# Fitting a nanobody to an armadillo repeat surface

How can a binder cover exposed aromatic and aliphatic side chains while satisfying the charged and polar groups among them? That is the problem posed by this largely helical site on an armadillo repeat-containing protein from Cicadellinae.

Target sequence: MFTTNERLKSRTGKNNVGRYEFLKQLTEEFKSTASPDAKHQVMANLANFSYDPINYEHLRSLGVLDIFLEHLTEEDVTLTRFALGGLCNLALDPENKEYINSSGGISQISNCLSSSCIETVQYAVTSLMFLMTAKYKDEITSDANIARMLELSHHPDKRIQNLAVIFLDDYCHRDQVHRMRSNVTTIPLPGSQAPTPQ

Starting nanobody: QVQLVESGGGLVQAGGSLRLSCAASGSTSSIVRMGWYRQAPGKERELVAAINLLIETLYYADSVKGRFTISRDNAKNTVYLQMNSLKPEDTAVYYCAAIGMRTGKQYWGQGTQVTVSS

The predicted pose of the binder on its target:
């Protein structure tokens, strides 16, 4: 049970090397397999490893954050759910947050707000809140995203409702939300009418 | 601004169970993740279990999967760690931790000792 800093580094380095090789094999399998079931299992595993900060340097060096980002626009709803879940798990870390934000992740995650998958929408709202910094606030709280959050605040799923309300109340400027609320309440059909002022 | 108070530690025989509690108080509305870390003598602190408070997704370290369960009581701002099938290797000081979304700051409890005797 006695561990010095050198012994801890040695065990962590040994574990990191073995862990790195395992994550590398998962990453290579994801890229090479044609099996949809194998892609789902590997993506789910990669997303699960994204909970533990000990893996973050490995995940970054293996390009796993890019793998997650690249699968947010997939027709395969399950792959998108797992990829966005992985991003959500690691988005609070400052280095991961900056990488995601500077790599176009806000736009990709925002597109997931329209998903038919309830879990994907939950991950999308949560990830946008986790990614919030002064530098990226204007992009994350765009008029388009606020309009979508206003719609989500009336979603049948209670957790989505609560997440959208938190986003609007705690992360957006009140004047902007008020303006967008006036626009949204009068849109009866997509693209056919101008918003009625409120 | 966030205060975390752990309870439930103690001495237990190998194979036994303990339930840790962490009550959060203060500016708790912005807490988005709570979890348990542990630190054995001479070792660095390690993440044992965590919960995303917004969507309730879970994390467990490999060494505790199937034995430990993290859960939350939303009404009480309290997170629990149910520890079953305890091993001497689980002996450590257990720390509750929380992350505030607005500050990005990780808040720590004072820790509670768990000792598992063989």
């Amino acid at each position: 049970m006695f561990t010095t800093n050198e012994r801890l580094k040695s065990r962590t380095g040994k574990n990191n090397v073995g862990r790195y090789e395992f994550l590398k094999q998962l990453t290579e399998e994801f890229k090479s397999t044609a099996s949809p079931d194998a892609k789902h299992q590997v993506m789910a595993n990669l997303a699960n490893f994204s909970y533990d900060p000990i893996n973050y340097e490995h995940l970054r060096s293996l390009g796993v954050l890019d793998i997650f980002l690249e699968h947010l626009t997939e027709e395969d709803v399950t792959l998108t759910r797992f990829a966005l879940g992985g991003l959500c798990n690691l988005a609070l870390d400052p280095e991961n947050k900056e990488y995601i934000n500077s790599s176009g992740g806000i736009s990709q995650i925002s597109n997931c707000l329209s998903s038919s998958c309830i879990e994907t929408v939950q991950y999308a709202v949560t990830s946008l809140m986790f990614l919030m910094t002064a530098k990226y606030k204007d992009e994350i709280t765009s008029d388009a995203n606020i309009a979508r959050m206003l719609e989500l605040s009336h979603h049948p799923d209670k957790r989505i409702q609560n997440l959208a309300v938190i986003f609007l109340d705690d992360y957006c400027h009140r004047d902007q939300v008020h303006r967008m609320r006036s626009n949204v309440t009068t849109i009866p059909l997509p693209g056919s009418q101008a918003p009625t002022p409120q | 601004q966030v205060q975390l108070v752990e309870s439930g530690g103690g001495l237990v025989q190998a194979g036994g169970s303990l339930r840790l509690s962490c009550a959060a108080s203060g500016s708790t509305s912005s807490i988005v993740r709570m979890g348990w870390y542990r630190q054995a003598p001479g070792k660095e602190r390690e993440l044992v279990a965590a919960i995303n408070l917004l969507i309730e997704t879970l994390y467990y370290a490999d060494s505790v999967k199937g034995r430990f369960t993290i859960s939350r009581d939303n009404a009480k701002n309290t997170v629990y760690l149910q520890m079953n099938s305890l091993k001497p290797e689980d002996t450590a000081v257990y720390y509750c931790a929380a992350i505030g979304m607005r500050t990005g700051k990780q808040y720590w409890g004072q820790g509670t000792q768990v000792t598992v005797s063989s």

All structures and outcomes here are computed predictions, and real binding may differ. Each design is made from, and compared with, the best so far, called the incumbent. Replacements are always in the nanobody, whose residues are numbered sequentially rather than by an antibody scheme.

## 1. What follows from Asn52→Ser in CDR2 with Ile99→Gly in CDR3?

The design comes out far behind in the prediction, with no reliable pose. Asn52 only grazes target Thr126 and Phe130, whereas Ile99 rests against target Leu92. Losing that hydrophobic side chain is a plausible cause, but the two replacements cannot be separated.

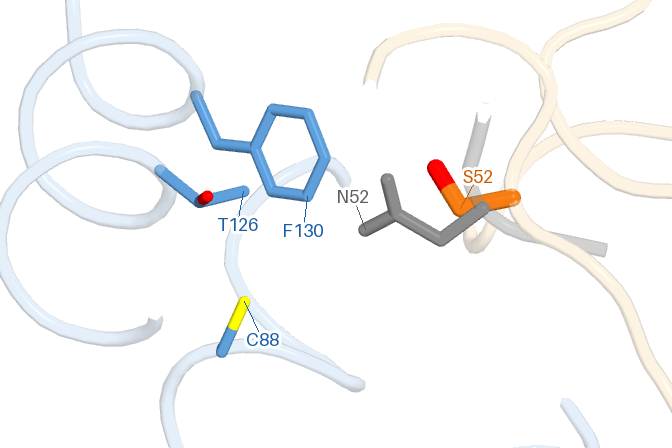
Asn52→Ser near target Cys88, Thr126 and Phe130, with the old side chain gray, the new one orange and target residues blue. Dashes in these pictures mark polar contacts in a single prediction; the text follows the consensus of the predictions, so the two can differ.

## 2. How does Val32→Ile in CDR1 fare?

The modelled interaction gets weaker. Valine touches both Leu92 and Phe130 of the target; isoleucine keeps only Phe130, and the pose shifts. The space apparently has little room for an extra carbon.

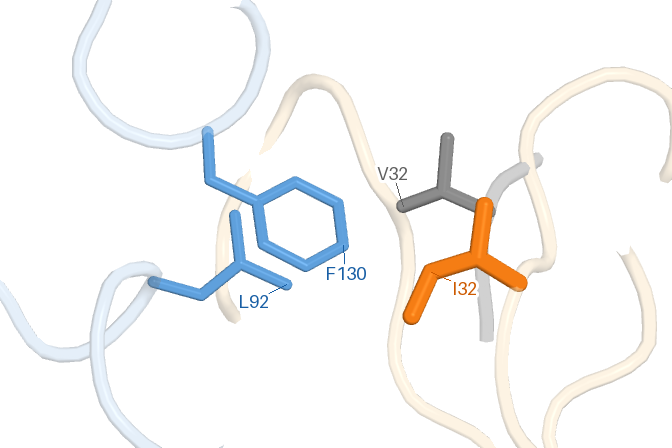
Val32→Ile beside target Leu92 and Phe130.

## 3. What does Ile55→Arg do in CDR2?

It makes the modelled interaction much weaker. Isoleucine lies against target Tyr123, Arg159 and Leu163, while the arginine design cannot be placed confidently. A positive charge probably suits neither the hydrophobic surface nor the target's arginine.

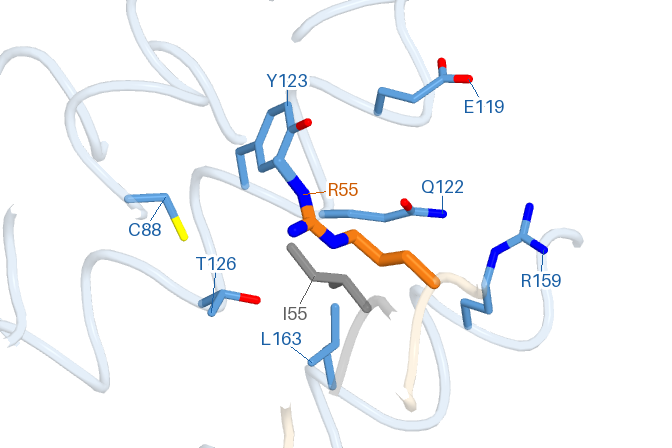
Ile55→Arg among target residues including Tyr123, Arg159 and Leu163.

## 4. Does Met101→Phe in CDR3 change the prediction?

The two designs finish about level, so methionine stays. Both side chains contact target Phe130 and Tyr171, although phenylalanine gives up target Met129. This patch seems to accept either a flexible or an aromatic hydrophobic group.

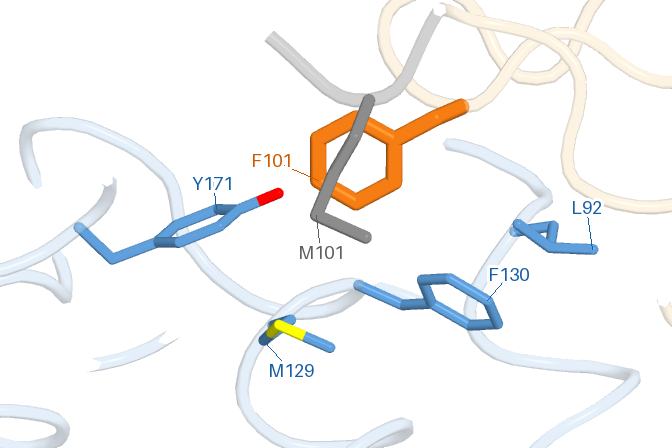
Met101→Phe with target Leu92, Met129, Phe130 and Tyr171.

## 5. Where does Ile55→Tyr in CDR2 leave the design?

It comes out behind in the prediction. Tyrosine keeps target Tyr123 but loses Arg159 and Leu163. The pose shifts, and a new contact between binder Met101 and target Ile166 does not compensate. Taken with the arginine result, this suggests a preference for a compact, nonpolar side chain.

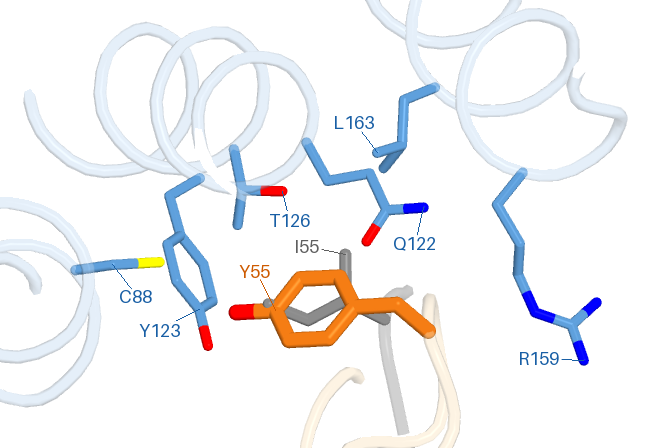
Ile55→Tyr near target Tyr123, Arg159 and Leu163.

## 6. What if Val32→Leu in CDR1 accompanies Leu54→Tyr in CDR2?

The modelled interaction gets far weaker, and no dependable pose emerges. In the incumbent, Val32 meets target Leu92 and Phe130, and Leu54 meets target Leu163. Both replacements add bulk, so either or both may crowd the interface.

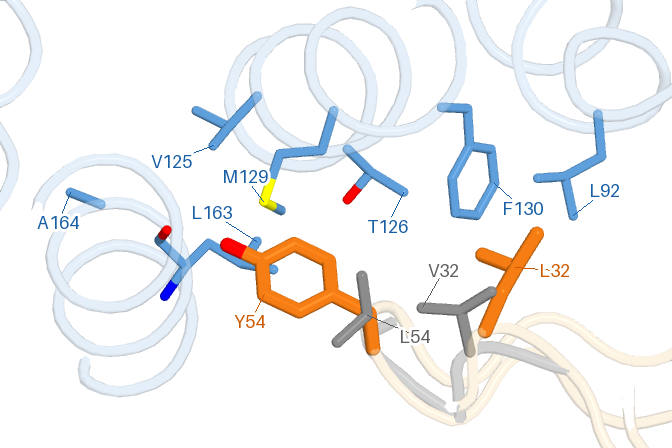
Val32→Leu and Leu54→Tyr laid onto the incumbent's pose, near target Leu92, Phe130 and Leu163.

## 7. What is the effect of Tyr59→Met in CDR2?

The prediction is essentially unchanged, and tyrosine stays. It contacts target Tyr51 and Asp52, hydrogen-bonding to the latter; methionine instead lies against target Asn48 and Tyr51. In the shifted pose, binder Arg45 forms a salt bridge with target Asp52, perhaps offsetting the lost bond.

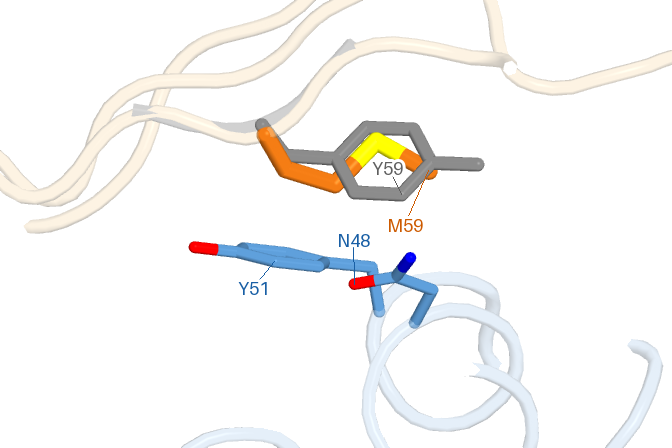
Tyr59→Met by target Asn48 and Tyr51, with the old binder laid onto the new pose.

## 8. How do Leu54→Ala and Tyr59→Pro in CDR2 fare together?

The pair falls behind in the prediction, and its pose is uncertain. Alanine shortens the side chain that reaches target Leu163. Proline removes the ring and hydroxyl that meet target Tyr51 and Asp52, and may distort the backbone. Either replacement could be responsible.

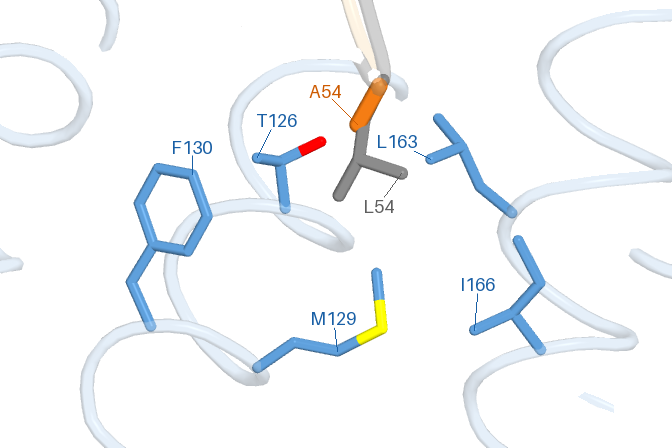
Leu54→Ala laid onto the incumbent's pose, near target Phe130, Leu163 and Ile166.

## 9. What comes of Leu58→Thr in CDR2?

This design comes out ahead in the prediction and becomes the incumbent. Leucine has no consistent target contact, and threonine only brushes target Tyr51. So light a touch explains little, though a smaller, more polar residue may suit the interface's edge.

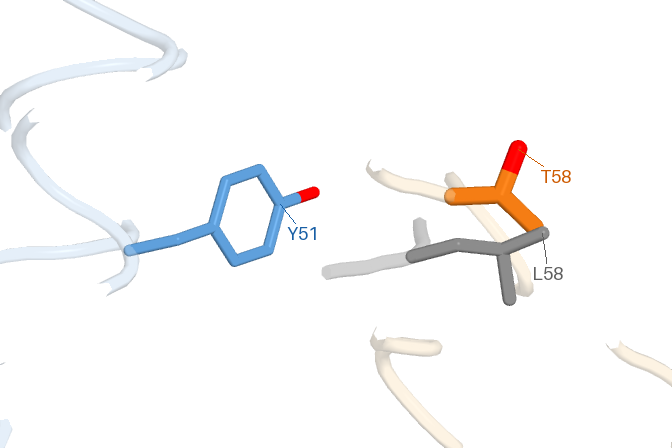
Leu58→Thr beside target Tyr51.

## 10. How does the model respond to Thr103→Arg in CDR3?

The modelled interaction becomes much weaker. Either residue scarcely reaches target Pro94, but with arginine the pose moves and binder Tyr59 loses a contact it now has with target Asn48. The local contacts do not explain so large a loss.

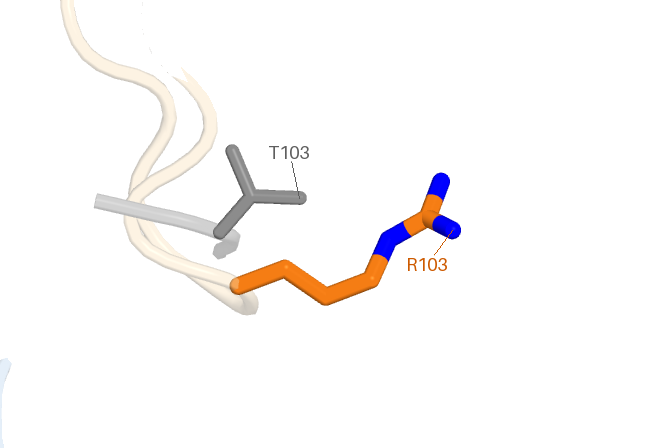
Thr103→Arg, with no target residue close enough to draw.

## 11. What happens with Gly100→Trp in CDR3?

The design ends up behind in the prediction. Glycine lightly touches target Leu92, while tryptophan finds no steady partner. The large ring seems to add no useful packing and may restrict the loop's shape.

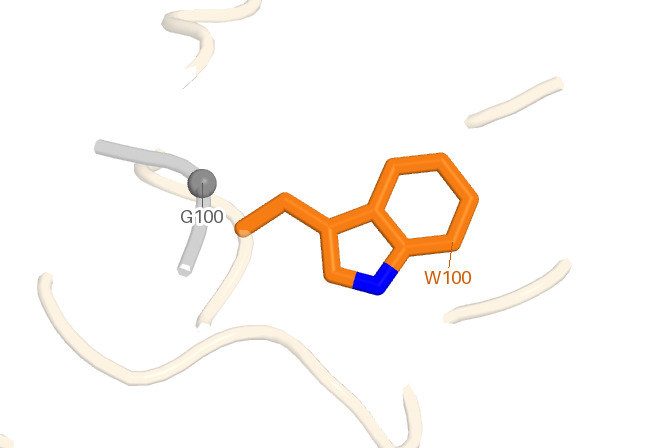
Gly100→Trp, with no target residue near enough to show.

## 12. What do Thr57→Ser in CDR2 and Arg102→Tyr in CDR3 do together?

The modelled interaction gets stronger, and both are carried forward. Thr57 sits against target Tyr123, whereas serine only skims target Tyr51 and Tyr123. Tyr102 keeps arginine's glancing contact with target Lys97 and adds one with Tyr171. Removing a positive charge near lysine may help, but neither replacement is tested alone.

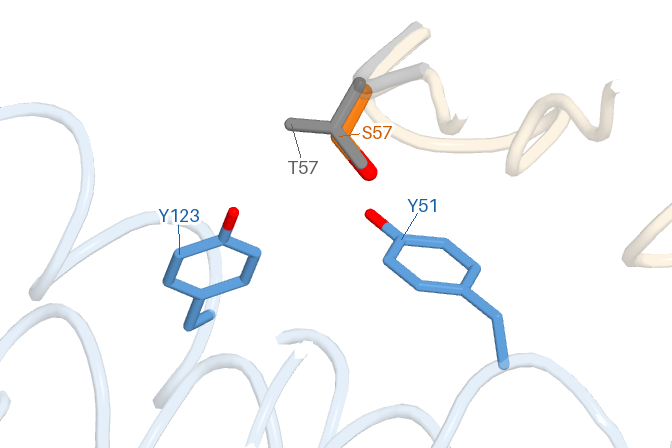
Thr57→Ser with target Tyr51 and Tyr123.

## 13. How does Arg33→Ala in CDR1 fare with Glu56→Arg in CDR2?

The prediction puts this design far behind, without a credible pose. Arg33 lies against target Tyr51 and hydrogen-bonds to its backbone, a bond alanine's side chain cannot make. Glu56 forms a salt bridge with target Arg159, so reversing its charge probably brings repulsion. The share owed to each is unknown.

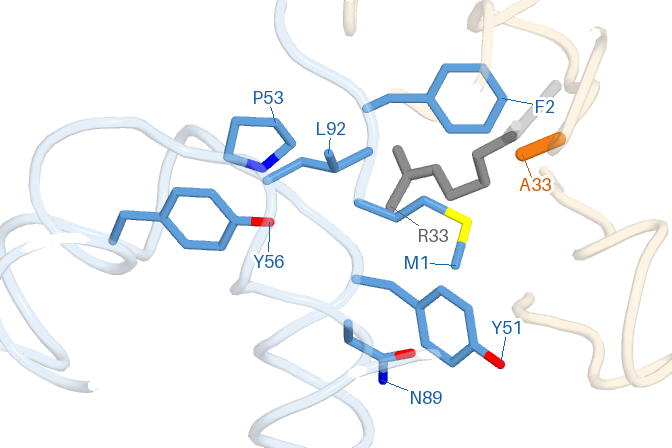
Arg33→Ala near target Tyr51, Pro53, Tyr56, Asn89 and Leu92.

## 14. What results from Gly104→Asp in CDR3?

The modelled interaction gets far weaker. Glycine just reaches target Leu92 and Pro94; aspartate presses against Pro94, and the pose shifts. Binder Ala50 gains contact with target Tyr51, but binder Tyr37 loses its hydrogen bond to target Asp52. A charged side chain probably fits poorly against this nonpolar spot.

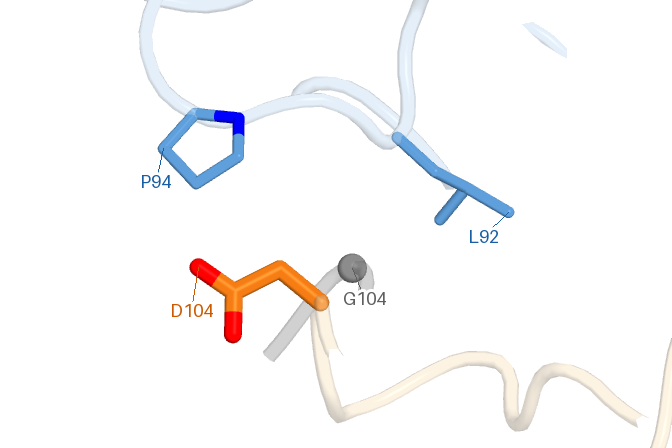
Gly104→Asp beside target Leu92 and Pro94.

## 15. Where do Asn52→Lys and Tyr59→Leu in CDR2 lead?

The design lands far behind in the prediction and adopts a different pose. Lysine trades asparagine's faint contacts with target Cys88, Thr126 and Phe130 for a salt bridge to target Asp170. Leucine loses tyrosine's packing against target Asn48 and Tyr51. Whichever replacement drives the move, the new salt bridge apparently cannot repay it.

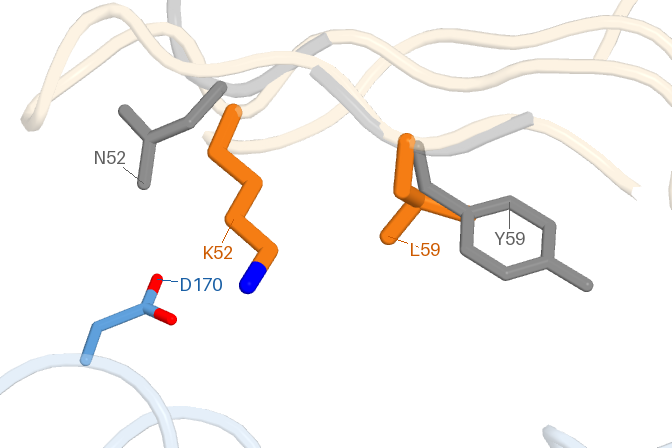
Asn52→Lys and Tyr59→Leu with target Asp170, the old binder laid onto the new pose.

## 16. What does Arg33→Gln do in CDR1?

The modelled interaction gets much stronger, making this the incumbent. Glutamine gives up arginine's packing against target Tyr51 but keeps the hydrogen bond to its backbone. Elsewhere, binder Ser57 gains a hydrogen bond to target Tyr51, binder Ile99 meets target Pro53, and binder Gly104 hydrogen-bonds backbone to backbone with target Leu92. A shorter, neutral donor plausibly lets the neighbouring loops settle closer.

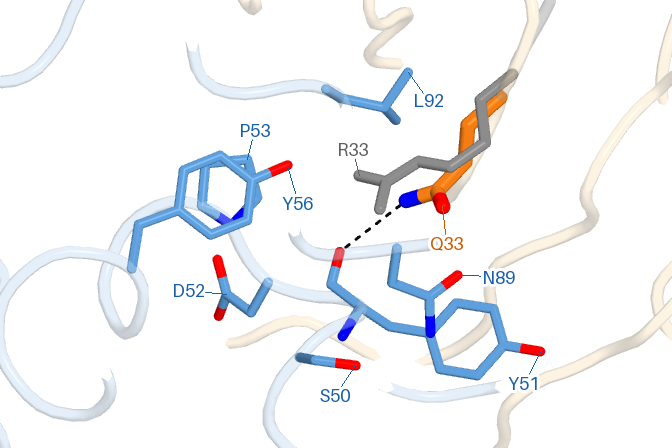
Arg33→Gln among target residues including Tyr51, Pro53 and Leu92.

## 17. How does Gly100→Asp in CDR3 compare?

It draws roughly level in the prediction, so glycine stays. Both residues make only marginal contact with target Leu92. The position seems to tolerate a small charged side chain better than bulky tryptophan.

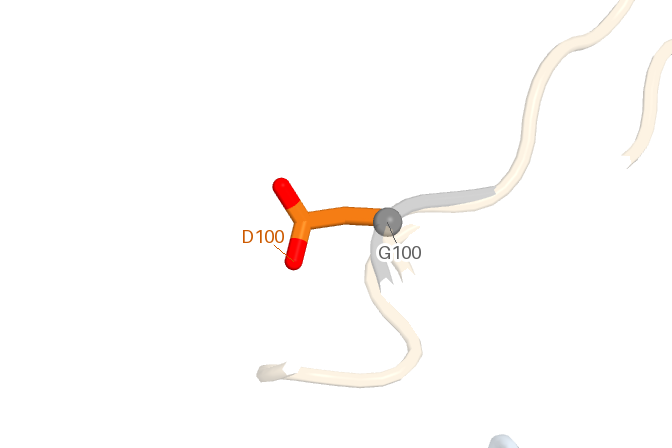
Gly100→Asp, with no target residue within drawing range.

## What this target wants from a binder

Design 16 is the best overall and comes out far ahead of the start in the prediction, with a confidently modelled interface. It carries Arg33→Gln, Thr57→Ser, Leu58→Thr and Arg102→Tyr.

Final sequence: QVQLVESGGGLVQAGGSLRLSCAASGSTSSIVQMGWYRQAPGKERELVAAINLLIESTYYADSVKGRFTISRDNAKNTVYLQMNSLKPEDTAVYYCAAIGMYTGKQYWGQGTQVTVSS

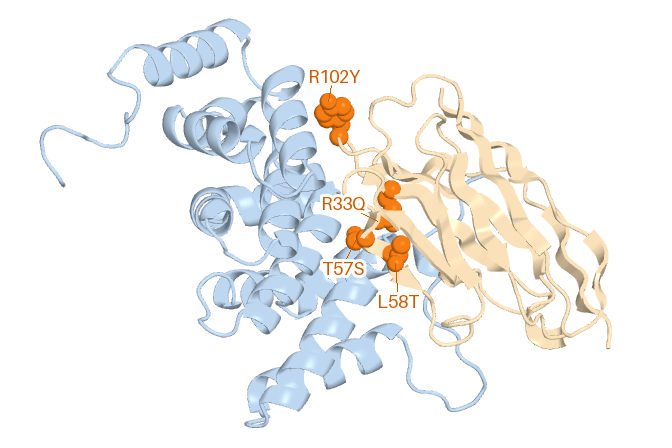
The final complex, with the target pale blue, the binder pale orange and side chains that differ from the start as orange spheres.

The predictions favor a hydrophobic centre of closely fitted aliphatic side chains. Binder Val32, Leu54 and Ile99 together cover target Pro53, Leu92 and Phe130, while binder Ile55 fits against target Gln122, Tyr123, Arg159 and Leu163. Binder position 101 accepts methionine or phenylalanine against target Phe130 and Tyr171.

Around that centre, they favor matched polar groups. Binder Gln33 and Ser57 hydrogen-bond to target Tyr51, framework Tyr37 bonds to target Asp52, and binder Glu56 pairs with target Arg159. Tyrosine or methionine at binder position 59 covers target Tyr51, and glycine at 104 appears to let the two backbones meet.

The predictions argue against extra bulk at binder positions 32 and 55, tryptophan at 100, arginine at 103 and aspartate at 104. Stripping the side chain at 99, resizing it at 54 or reversing the charge at 56 also looks unfavorable, although that evidence comes only from paired replacements.